# Fitting a minibinder to an HMG box

How does a small helical protein grip a surface that mixes positive charge with exposed aromatic rings? This site on an HMG box domain-containing protein from Euteleostomi poses that problem: lysines and arginines favor water or polar partners, while ring faces favor burial.

Target sequence: MMRKDVNKPKGKTFAYAFFVQTCREEHRKKNPEQSVNFAEFSKKCSERWKALSAGDKKCFEDMAKADKVRYNREIEDYVPPKGFGKRGRKRKDPNAPKRHP

Starting binder, 87 residues: SDDEEAEELIERIVDIPLEIINTFLKAKNVEDLRTVLRLLRRFLRQVRRLARAIDDEDDGDSSVRIFLEFAIEFLKEVVKKMRKLAQ

Modelled complex:
């Protein structure tokens, strides 16, 4: 049985992921026709992230905190099939229609 | 906690691509590329741990997708370089 559930909330988005989104949008706007050299892009993103001051990182960290609030809210409202992992004590119903992992 | 593990993993995972990319750019032979592949396997192992820690092993719209996209596209570059060196 697959562990995927289309109704399950998306996982948490962390600060670096938000930062990379910004890098991608800037690159796309400046070079709309240019394909991305992914190795160079990834290196540039990592270098820029490490060079950010704690203050500049804070806006991305605040986005991650807000997303954690979103995740926690959605997971509380989510009613998983019985037996699903971390959100339930057991996975889906072990008997038909329940299952265990 | 899963949040603490995720934060620790992210700090390491952000640094690993720099090491991989720098090693790849300096690579002169197949053995250097094997080192790159070892680093990439280590990276993917850490990404899988992060996916578990953020409750997102599905890989669909996961925030770890940026790391998986890096790995996939970077492997294409490694293959190109290996073919060049084999000529």
């Amino acid at each position: 049985m697959m562990r995927k559930d289309v109704n399950k909330p998306k996982g948490k988005t962390f600060a670096y992921a938000f930062f990379v989104q910004t890098c991608r949008e800037e690159h796309r706007k400046k070079n709309p026709e240019q394909s991305v050299n992914f190795a160079e892009f990834s290196k540039k993103c990592s270098e820029r992230w490490k060079a950010l001051s704690a203050g500049d990182k804070k806006c991305f960290e605040d986005m991650a905190k807000a997303d954690k609030v979103r995740y926690n809210r959605e997971i509380e409202d989510y009613v998983p099939p019985k037996g699903f992992g971390k959100r339930g004590r057991k996975r889906k119903d072990p008997n038909a229609p329940k299952r265990h992992p | 906690s899963d949040d603490e593990e995720a934060e620790e993993l992210i700090e390491r995972i952000v640094d690993i691509p720099l090491e991989i990319i720098n090693t790849f750019l300096k690579a002169k032979n197949v053995e250097d590329l094997r080192t790159v592949l070892r680093l990439l396997r280590r990276f993917l192992r850490q990404v899988r741990r992060l996916a578990r820690a953020i409750d997102d092993e599905d890989d669909g719209d996961s925030s770890v997708r940026i790391f998986l996209e890096f790995a996939i596209e970077f492997l294409k570059e490694v293959v190109k370089k290996m073919r060049k060196l084999a000529q």

All structures and outcomes here are computed, and none has been checked by experiment. Every swap is in the binder, and each mutant is built on and compared with the best design so far.

## The binder's loop and the target's aromatic patches

Binder Ile21 rests against target Ala39, Ser42 and Lys43, while loop residue Asp55 pairs with target Lys8 and hydrogen-bonds to Tyr71. What does p.Ile21Leu/p.Asp55Tyr do?

Result: The mutant is predicted to bind worse and has no reliable pose. Losing the salt bridge may contribute, but neither swap is isolated.

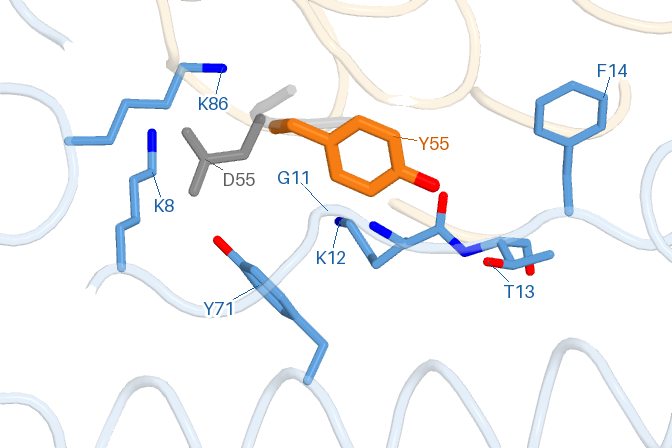
The p.Asp55Tyr swap overlaid on the earlier pose, old side chain gray and new orange, with target residues including Lys8 and Tyr71 blue. Each close-up shows one of several predicted models, with close polar atoms joined by dashes; the text counts only contacts that most of the models share.

Gly60, in the binder's loop, makes no lasting target contact. Does p.Gly60Glu matter?

Result: It underperforms in silico, with uncertain placement. The contacts offer no explanation, though this version of the loop may need glycine's flexibility.

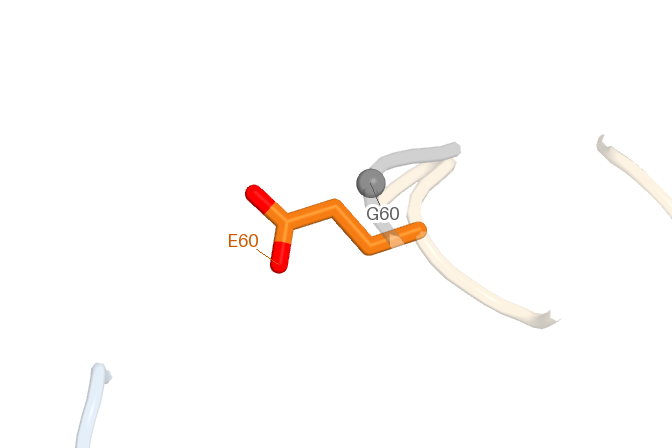
The p.Gly60Glu swap on the earlier pose, with no target residue nearby.

Phe67, on binder helix 3, meets target Phe14 and Tyr16. How does p.Phe67Val fare?

Result: Predicted binding is far worse, and no dependable pose emerges. Short, branched valine probably cannot fill the space beside these rings.

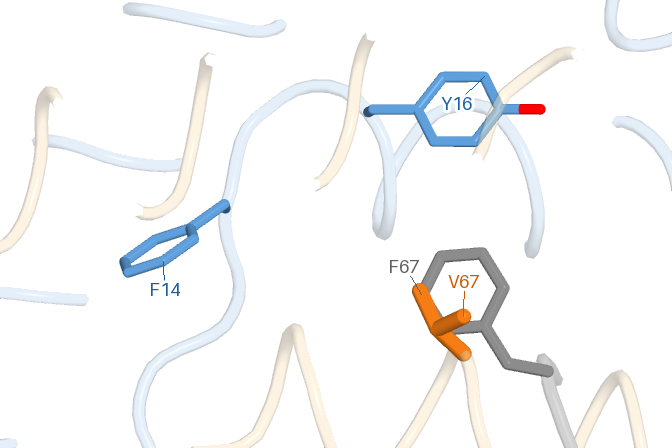
The p.Phe67Val swap beside target Phe14 and Tyr16.

Binder Phe70 lies against target Phe38 and Ser42, Phe74 grazes target Ala39, and Ile21 touches the same target helix. What follows from p.Ile21Leu/p.Phe70Gln/p.Phe74Tyr?

Result: The mutant underperforms badly in silico and cannot be placed confidently. Polar glutamine may cover the target's ring poorly, although the other swaps could contribute.

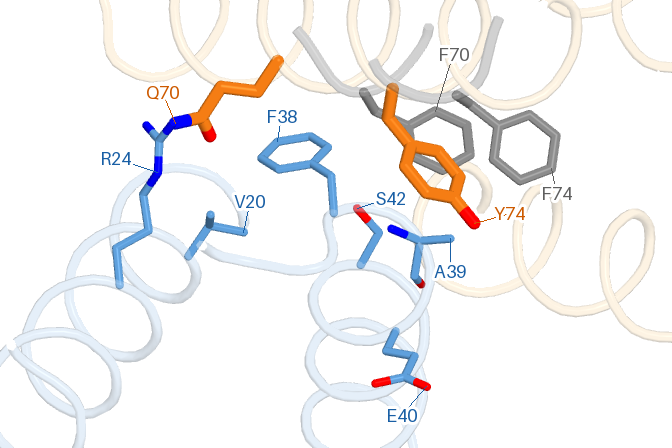
The p.Phe70Gln/p.Phe74Tyr swaps on the earlier pose, near target Phe38, Ala39 and Ser42.

Binder Leu50 touches target Phe14, Asp58 brushes target Lys4, and Glu69 pairs with target Arg24 while contacting Phe38. What about p.Leu50Lys/p.Asp58Gln/p.Glu69Val?

Result: These swaps are predicted to diminish binding greatly, leaving the pose unresolved. Plausible costs include a charge replacing a nonpolar contact and a lost salt bridge.

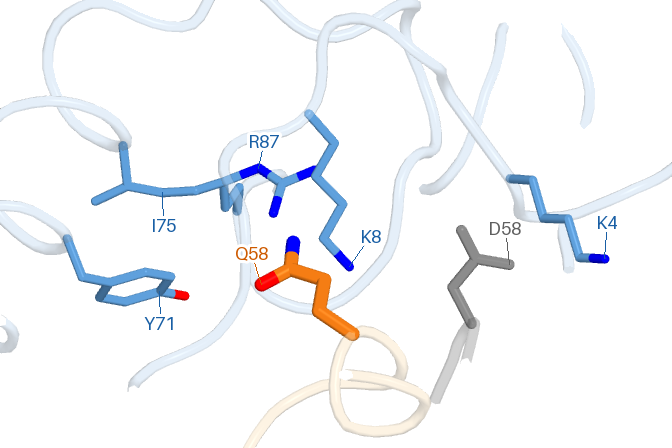
The p.Asp58Gln swap on the earlier pose, near target Lys4 and Lys8.

Binder Asp3 forms salt bridges with target Lys12 and Lys68, as Asp55 does with target Lys8. How does p.Asp3Glu/p.Asp55Lys compare?

Result: It is predicted to bind worse, without a clear pose. The target's lysines may repel the new lysine, though the longer acid could also matter.

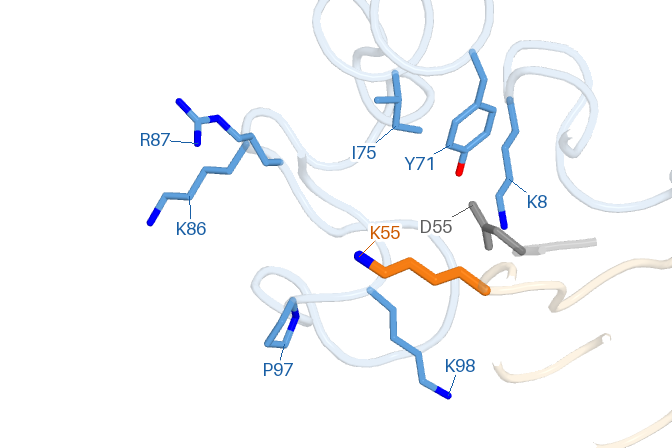
The p.Asp55Lys swap near target Lys8 and Tyr71.

Ser63, on binder helix 3, hydrogen-bonds to the target's Lys12 backbone and touches Thr13 and Phe14. What does p.Ser63Phe do?

Result: The mutant underperforms severely in silico, and its placement is uncertain. The ring cannot make serine's hydrogen bond and probably crowds the target's backbone.

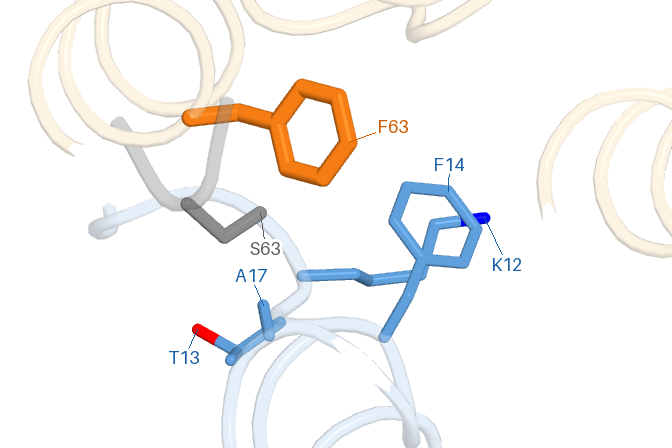
The p.Ser63Phe swap beside target Lys12, Thr13, Phe14 and Ala17.

Binder Ile54 shares a backbone hydrogen bond with target Lys12 and, like Phe67, touches target Phe14. Binder Ile21 meets the target around Ser42. How does p.Ile21Val/p.Ile54Lys/p.Phe67Val fare?

Result: Far worse binding is predicted, with no trustworthy pose. Valine at 67 is already costly alone, so the other swaps cannot be judged.

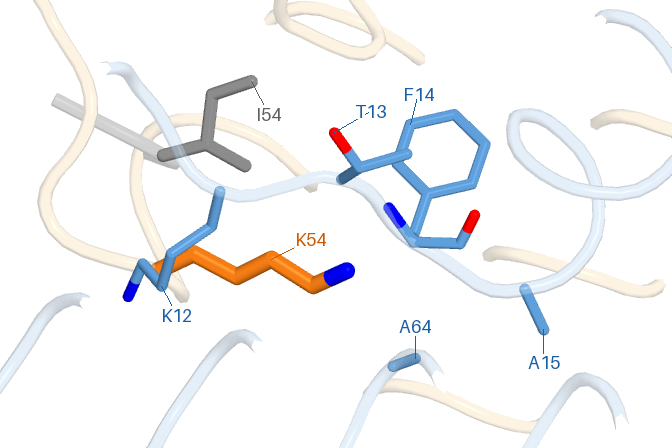
The p.Ile54Lys swap near target Lys12 and Phe14.

Binder Asp15 pairs with target Lys50, and Asp58 just reaches target Lys4. What comes of p.Asp15Ser/p.Asp58Thr?

Result: The pair is predicted to diminish binding. New contacts cannot be assigned, but removing the salt bridge is a plausible cause.

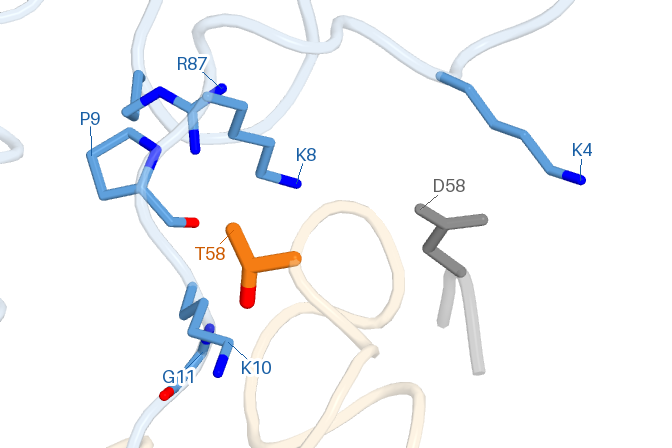
The p.Asp58Thr swap on the earlier pose, near target Lys4, Lys8 and Lys10.

Binder Asp3 pairs with target Lys12 and Lys68, and Asp55 with target Lys8. What does p.Asp3Asn/p.Asp55Glu change?

Result: This mutant underperforms in silico and lacks a reliable pose. Asparagine gives up a charge, while glutamate moves one outward; either could be responsible.

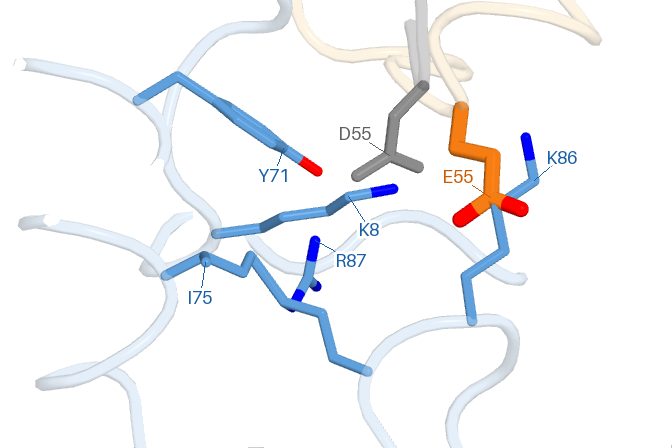
The p.Asp55Glu swap on the earlier pose, near target Lys8 and Tyr71.

Binder Ala53 skims target Lys12, while Ile66 nestles against target Tyr16, Ala17 and Val20. How does p.Ala53Ser/p.Ile66Thr perform?

Result: Predicted binding is worse, with no settled placement. Smaller, polar threonine may suit that nonpolar patch poorly, though its effect is not isolated. The starting binder remains the best design so far.

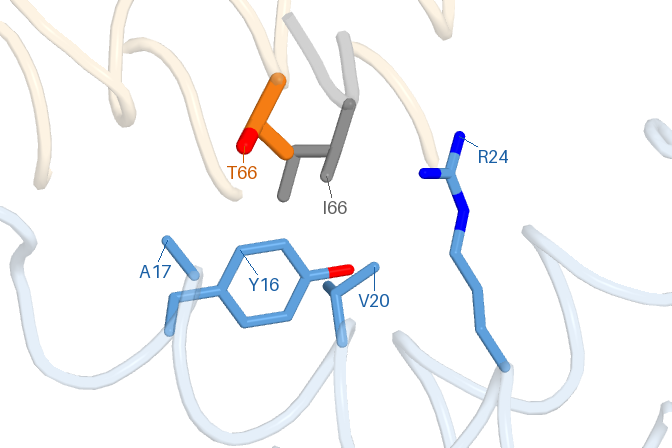
The p.Ile66Thr swap beside target Tyr16, Ala17, Val20 and Arg24.

Binder loop residue Asp58 only grazes target Lys4. What does p.Asp58Tyr do?

Result: It is predicted to bind far better and becomes the best design so far. The tyrosine holds no steady target contact, but binder Glu57 gains a salt bridge to target Lys8, and binder Asp56 leaves target Gly11. The benefit may be indirect, through a rearranged loop.

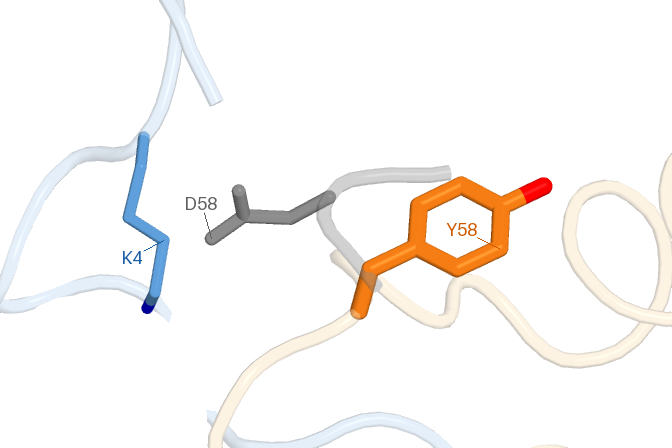
The p.Asp58Tyr swap with target Lys4.

## Around target Phe38 and Ser42

Binder Ile21 now rests on target Lys43, Phe74 brushes target Ala39, and Gly60 has no regular target partner. What follows from p.Ile21Leu/p.Gly60Glu/p.Phe74Met?

Result: The mutant outperforms the best design so far in silico, and all three swaps carry forward. Their contacts are unchanged, while binder Ile66 gains contact with target Ser42, perhaps reflecting subtle repacking. Glu60 is unfavorable alone in the starting binder, so either its context matters or its companions outweigh it.

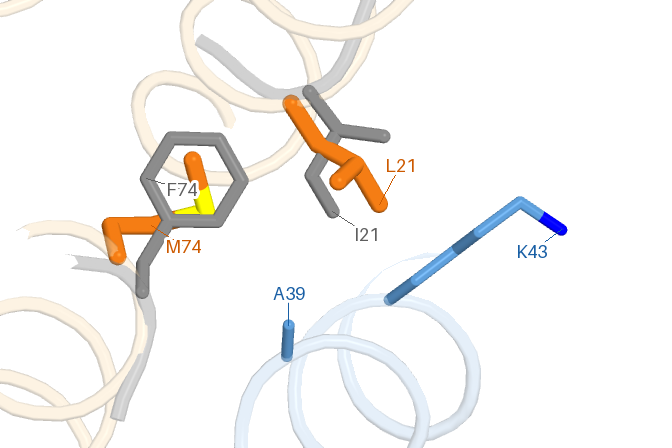
The p.Ile21Leu/p.Phe74Met swaps near target Ala39 and Lys43.

Glu73, on binder helix 3, leans on target Phe38. How does p.Glu73Arg fare?

Result: The swap is predicted to diminish binding sharply. Arginine still touches the ring, but the pose shifts. Despite new contacts elsewhere on helix 1, binder Val14 loses its backbone hydrogen bond and packing with target Ser46, and binder Asp15 loses packing with target Lys50. Reversing a charge toward so positive a target may drive the shift.

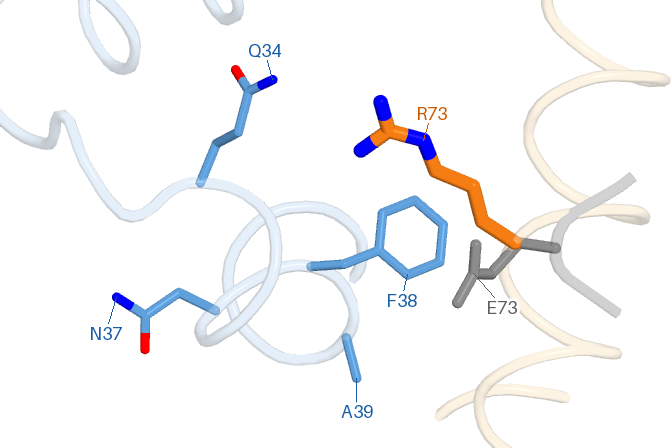
The p.Glu73Arg swap near target Gln34, Asn37, Phe38 and Ala39.

Binder Ile54 touches target Lys12 and Phe14, while Phe70 now meets target Ala39 and Ser42. What does p.Ile54Leu/p.Phe70Ile do?

Result: It underperforms heavily in silico. Leu54 keeps its contacts, including the backbone hydrogen bond, and Ile70 touches target Phe38 and Ser42. Binder Ser63 loses a hydrogen bond to target Thr13, and binder Ile66 trades target Ser42 for Arg24. Both swaps remain hydrophobic, so shape probably matters at one or both positions.

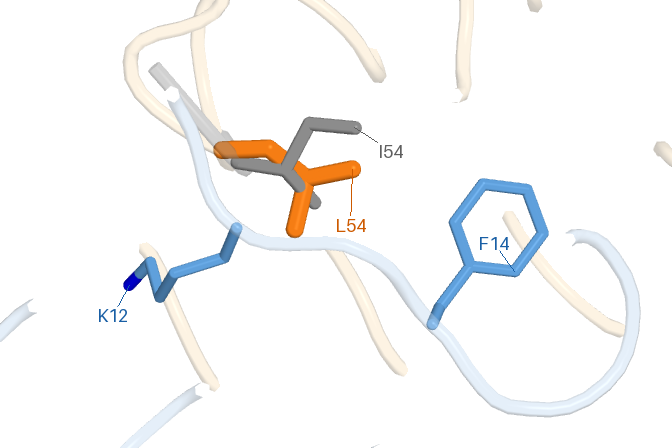
The p.Ile54Leu swap beside target Lys12 and Phe14.

## Binder helix 1 and target Phe14, Tyr16 and Ser46

Binder Pro17 has no stable target contact, while Ser63 hydrogen-bonds to target Thr13 and the Lys12 backbone and touches Phe14. What comes of p.Pro17Glu/p.Ser63Asp?

Result: Together they are predicted to boost binding, and both carry forward. Glu17 hydrogen-bonds to target Ser46, and Asp63 to the backbone of target Phe14 and Ala17. The pose shifts, bringing binder Asp3, Ala6 and Glu7 onto target Phe14, while binder Val14 leaves target Ser46 and binder Asp15 loses packing with target Lys50. Aspartate suits the free backbone NH groups at the start of a helix, and removing proline may regularize helix 1, but neither swap earns sole credit.

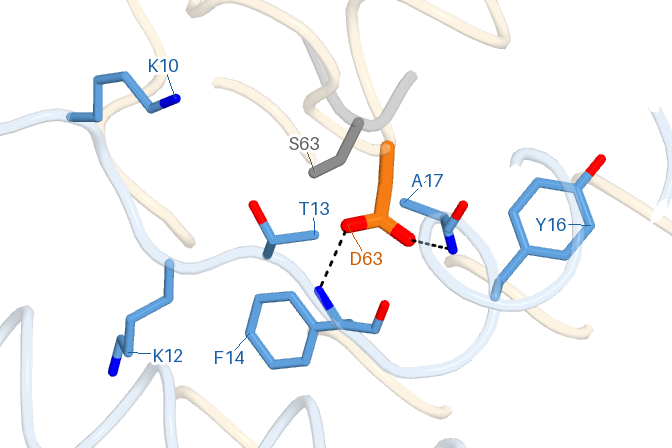
The p.Ser63Asp swap near target Lys12, Thr13, Phe14 and Ala17.

Binder Glu17 hydrogen-bonds to target Ser46, and Phe67 sits against target Tyr16. How does p.Glu17Lys/p.Phe67Leu compare?

Result: Predicted binding is about the same, and neither swap is kept. Lys17 hydrogen-bonds to target Tyr16 and Ser46, Leu67 retains the ring contact, and binder Leu18 leaves target Lys43. Leucine may supply reach that valine lacks, although the two swaps could offset each other.

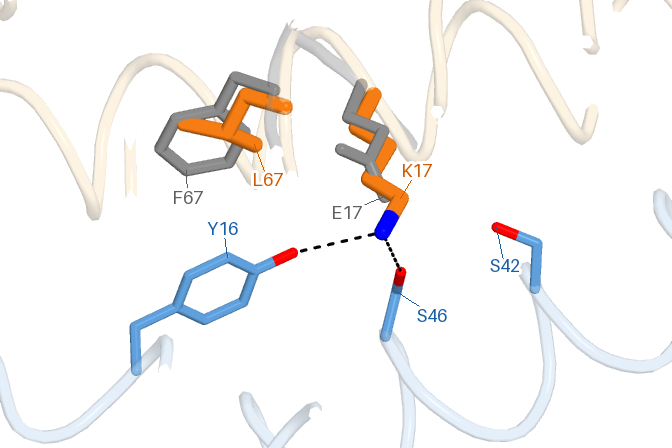
The p.Glu17Lys/p.Phe67Leu swaps near target Tyr16, Ser42 and Ser46.

Binder Ala6 touches target Phe14, and Glu17 bonds to target Ser46. What about p.Ala6Val/p.Glu17Gln?

Result: The mutant performs comparably in silico and is not adopted. Both contacts persist, though binder Glu57 loses packing with target Lys8. Position 17 appears to accept long polar side chains regardless of charge.

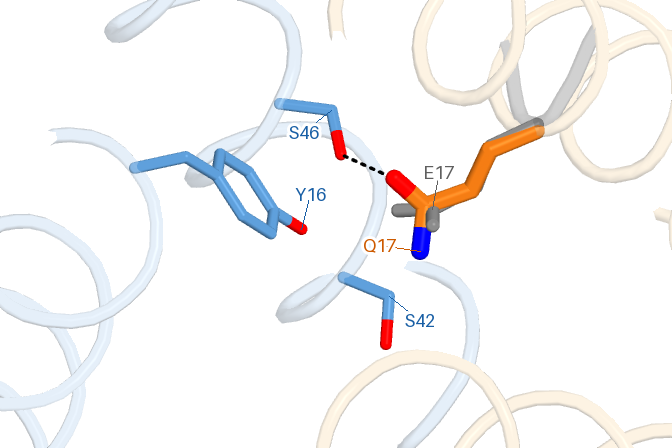
The p.Glu17Gln swap near target Tyr16, Ser42 and Ser46.

Binder Asp3 pairs with target Lys12 and Lys68 and, like Glu7, touches target Phe14. Binder Asn22 hydrogen-bonds to target Lys43. What does p.Asp3Gln/p.Glu7Thr/p.Asn22Asp do?

Result: It is predicted to bind far worse. Gln3 keeps the ring contact without the salt bridges, while Thr7 and Asp22 merely graze target Glu61 and Lys43, respectively. Binder Asp2 picks up target Lys68, but binder Ile10 leaves target Phe14 and binder Asp55 loses its bridge to target Lys8. Weakened charge pairing and ring coverage probably both contribute.

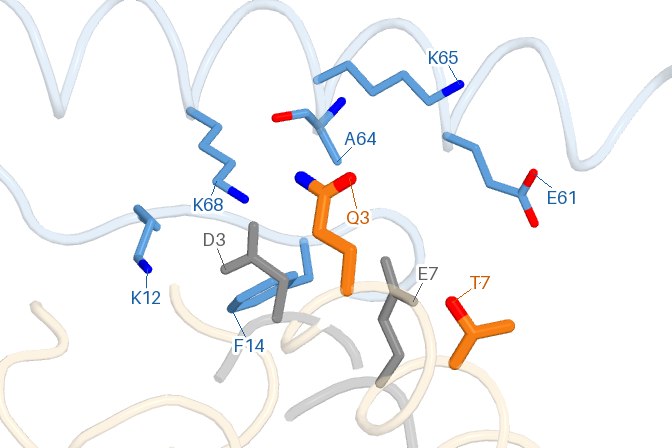
The p.Asp3Gln/p.Glu7Thr swaps near target Lys12, Phe14, Glu61 and Lys68.

## The whole interface

The best design overall carries p.Pro17Glu/p.Ile21Leu/p.Asp58Tyr/p.Gly60Glu/p.Ser63Asp/p.Phe74Met. It is predicted to bind far better than the start, with a confidently modelled interface.

Final sequence: SDDEEAEELIERIVDIELEILNTFLKAKNVEDLRTVLRLLRRFLRQVRRLARAIDDEYDEDSDVRIFLEFAIEMLKEVVKKMRKLAQ

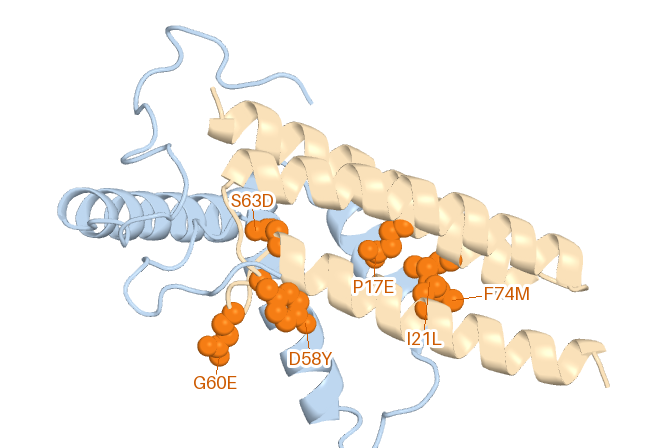
The final complex, target pale blue and binder pale orange, with side chains that differ from the start as orange spheres.

The predictions favor well-fitted nonpolar cover for the target's rings: binder Ile10 and Ile54 on target Phe14, binder Val14 and Phe67 on target Tyr16, and binder Phe70 and Met74 on target Phe38. Binder Leu18, Leu21 and Ile66 extend that surface.

Around it they favor acids, with binder Asp3, Glu11, Asp15, Asp55, Glu57 and Glu69 meeting positive target residues, and binder Glu73 beside target Phe38. Binder position 63 suits a small hydrogen-bonding side chain, 17 accepts several long polar ones, and 58 favors tyrosine, apparently indirectly.

The clearest things to avoid in the binder are valine at 67, phenylalanine at 63 and arginine at 73. Combined swaps also caution against removing paired acids, making nonpolar contacts polar, or assuming that hydrophobic side chains are interchangeable.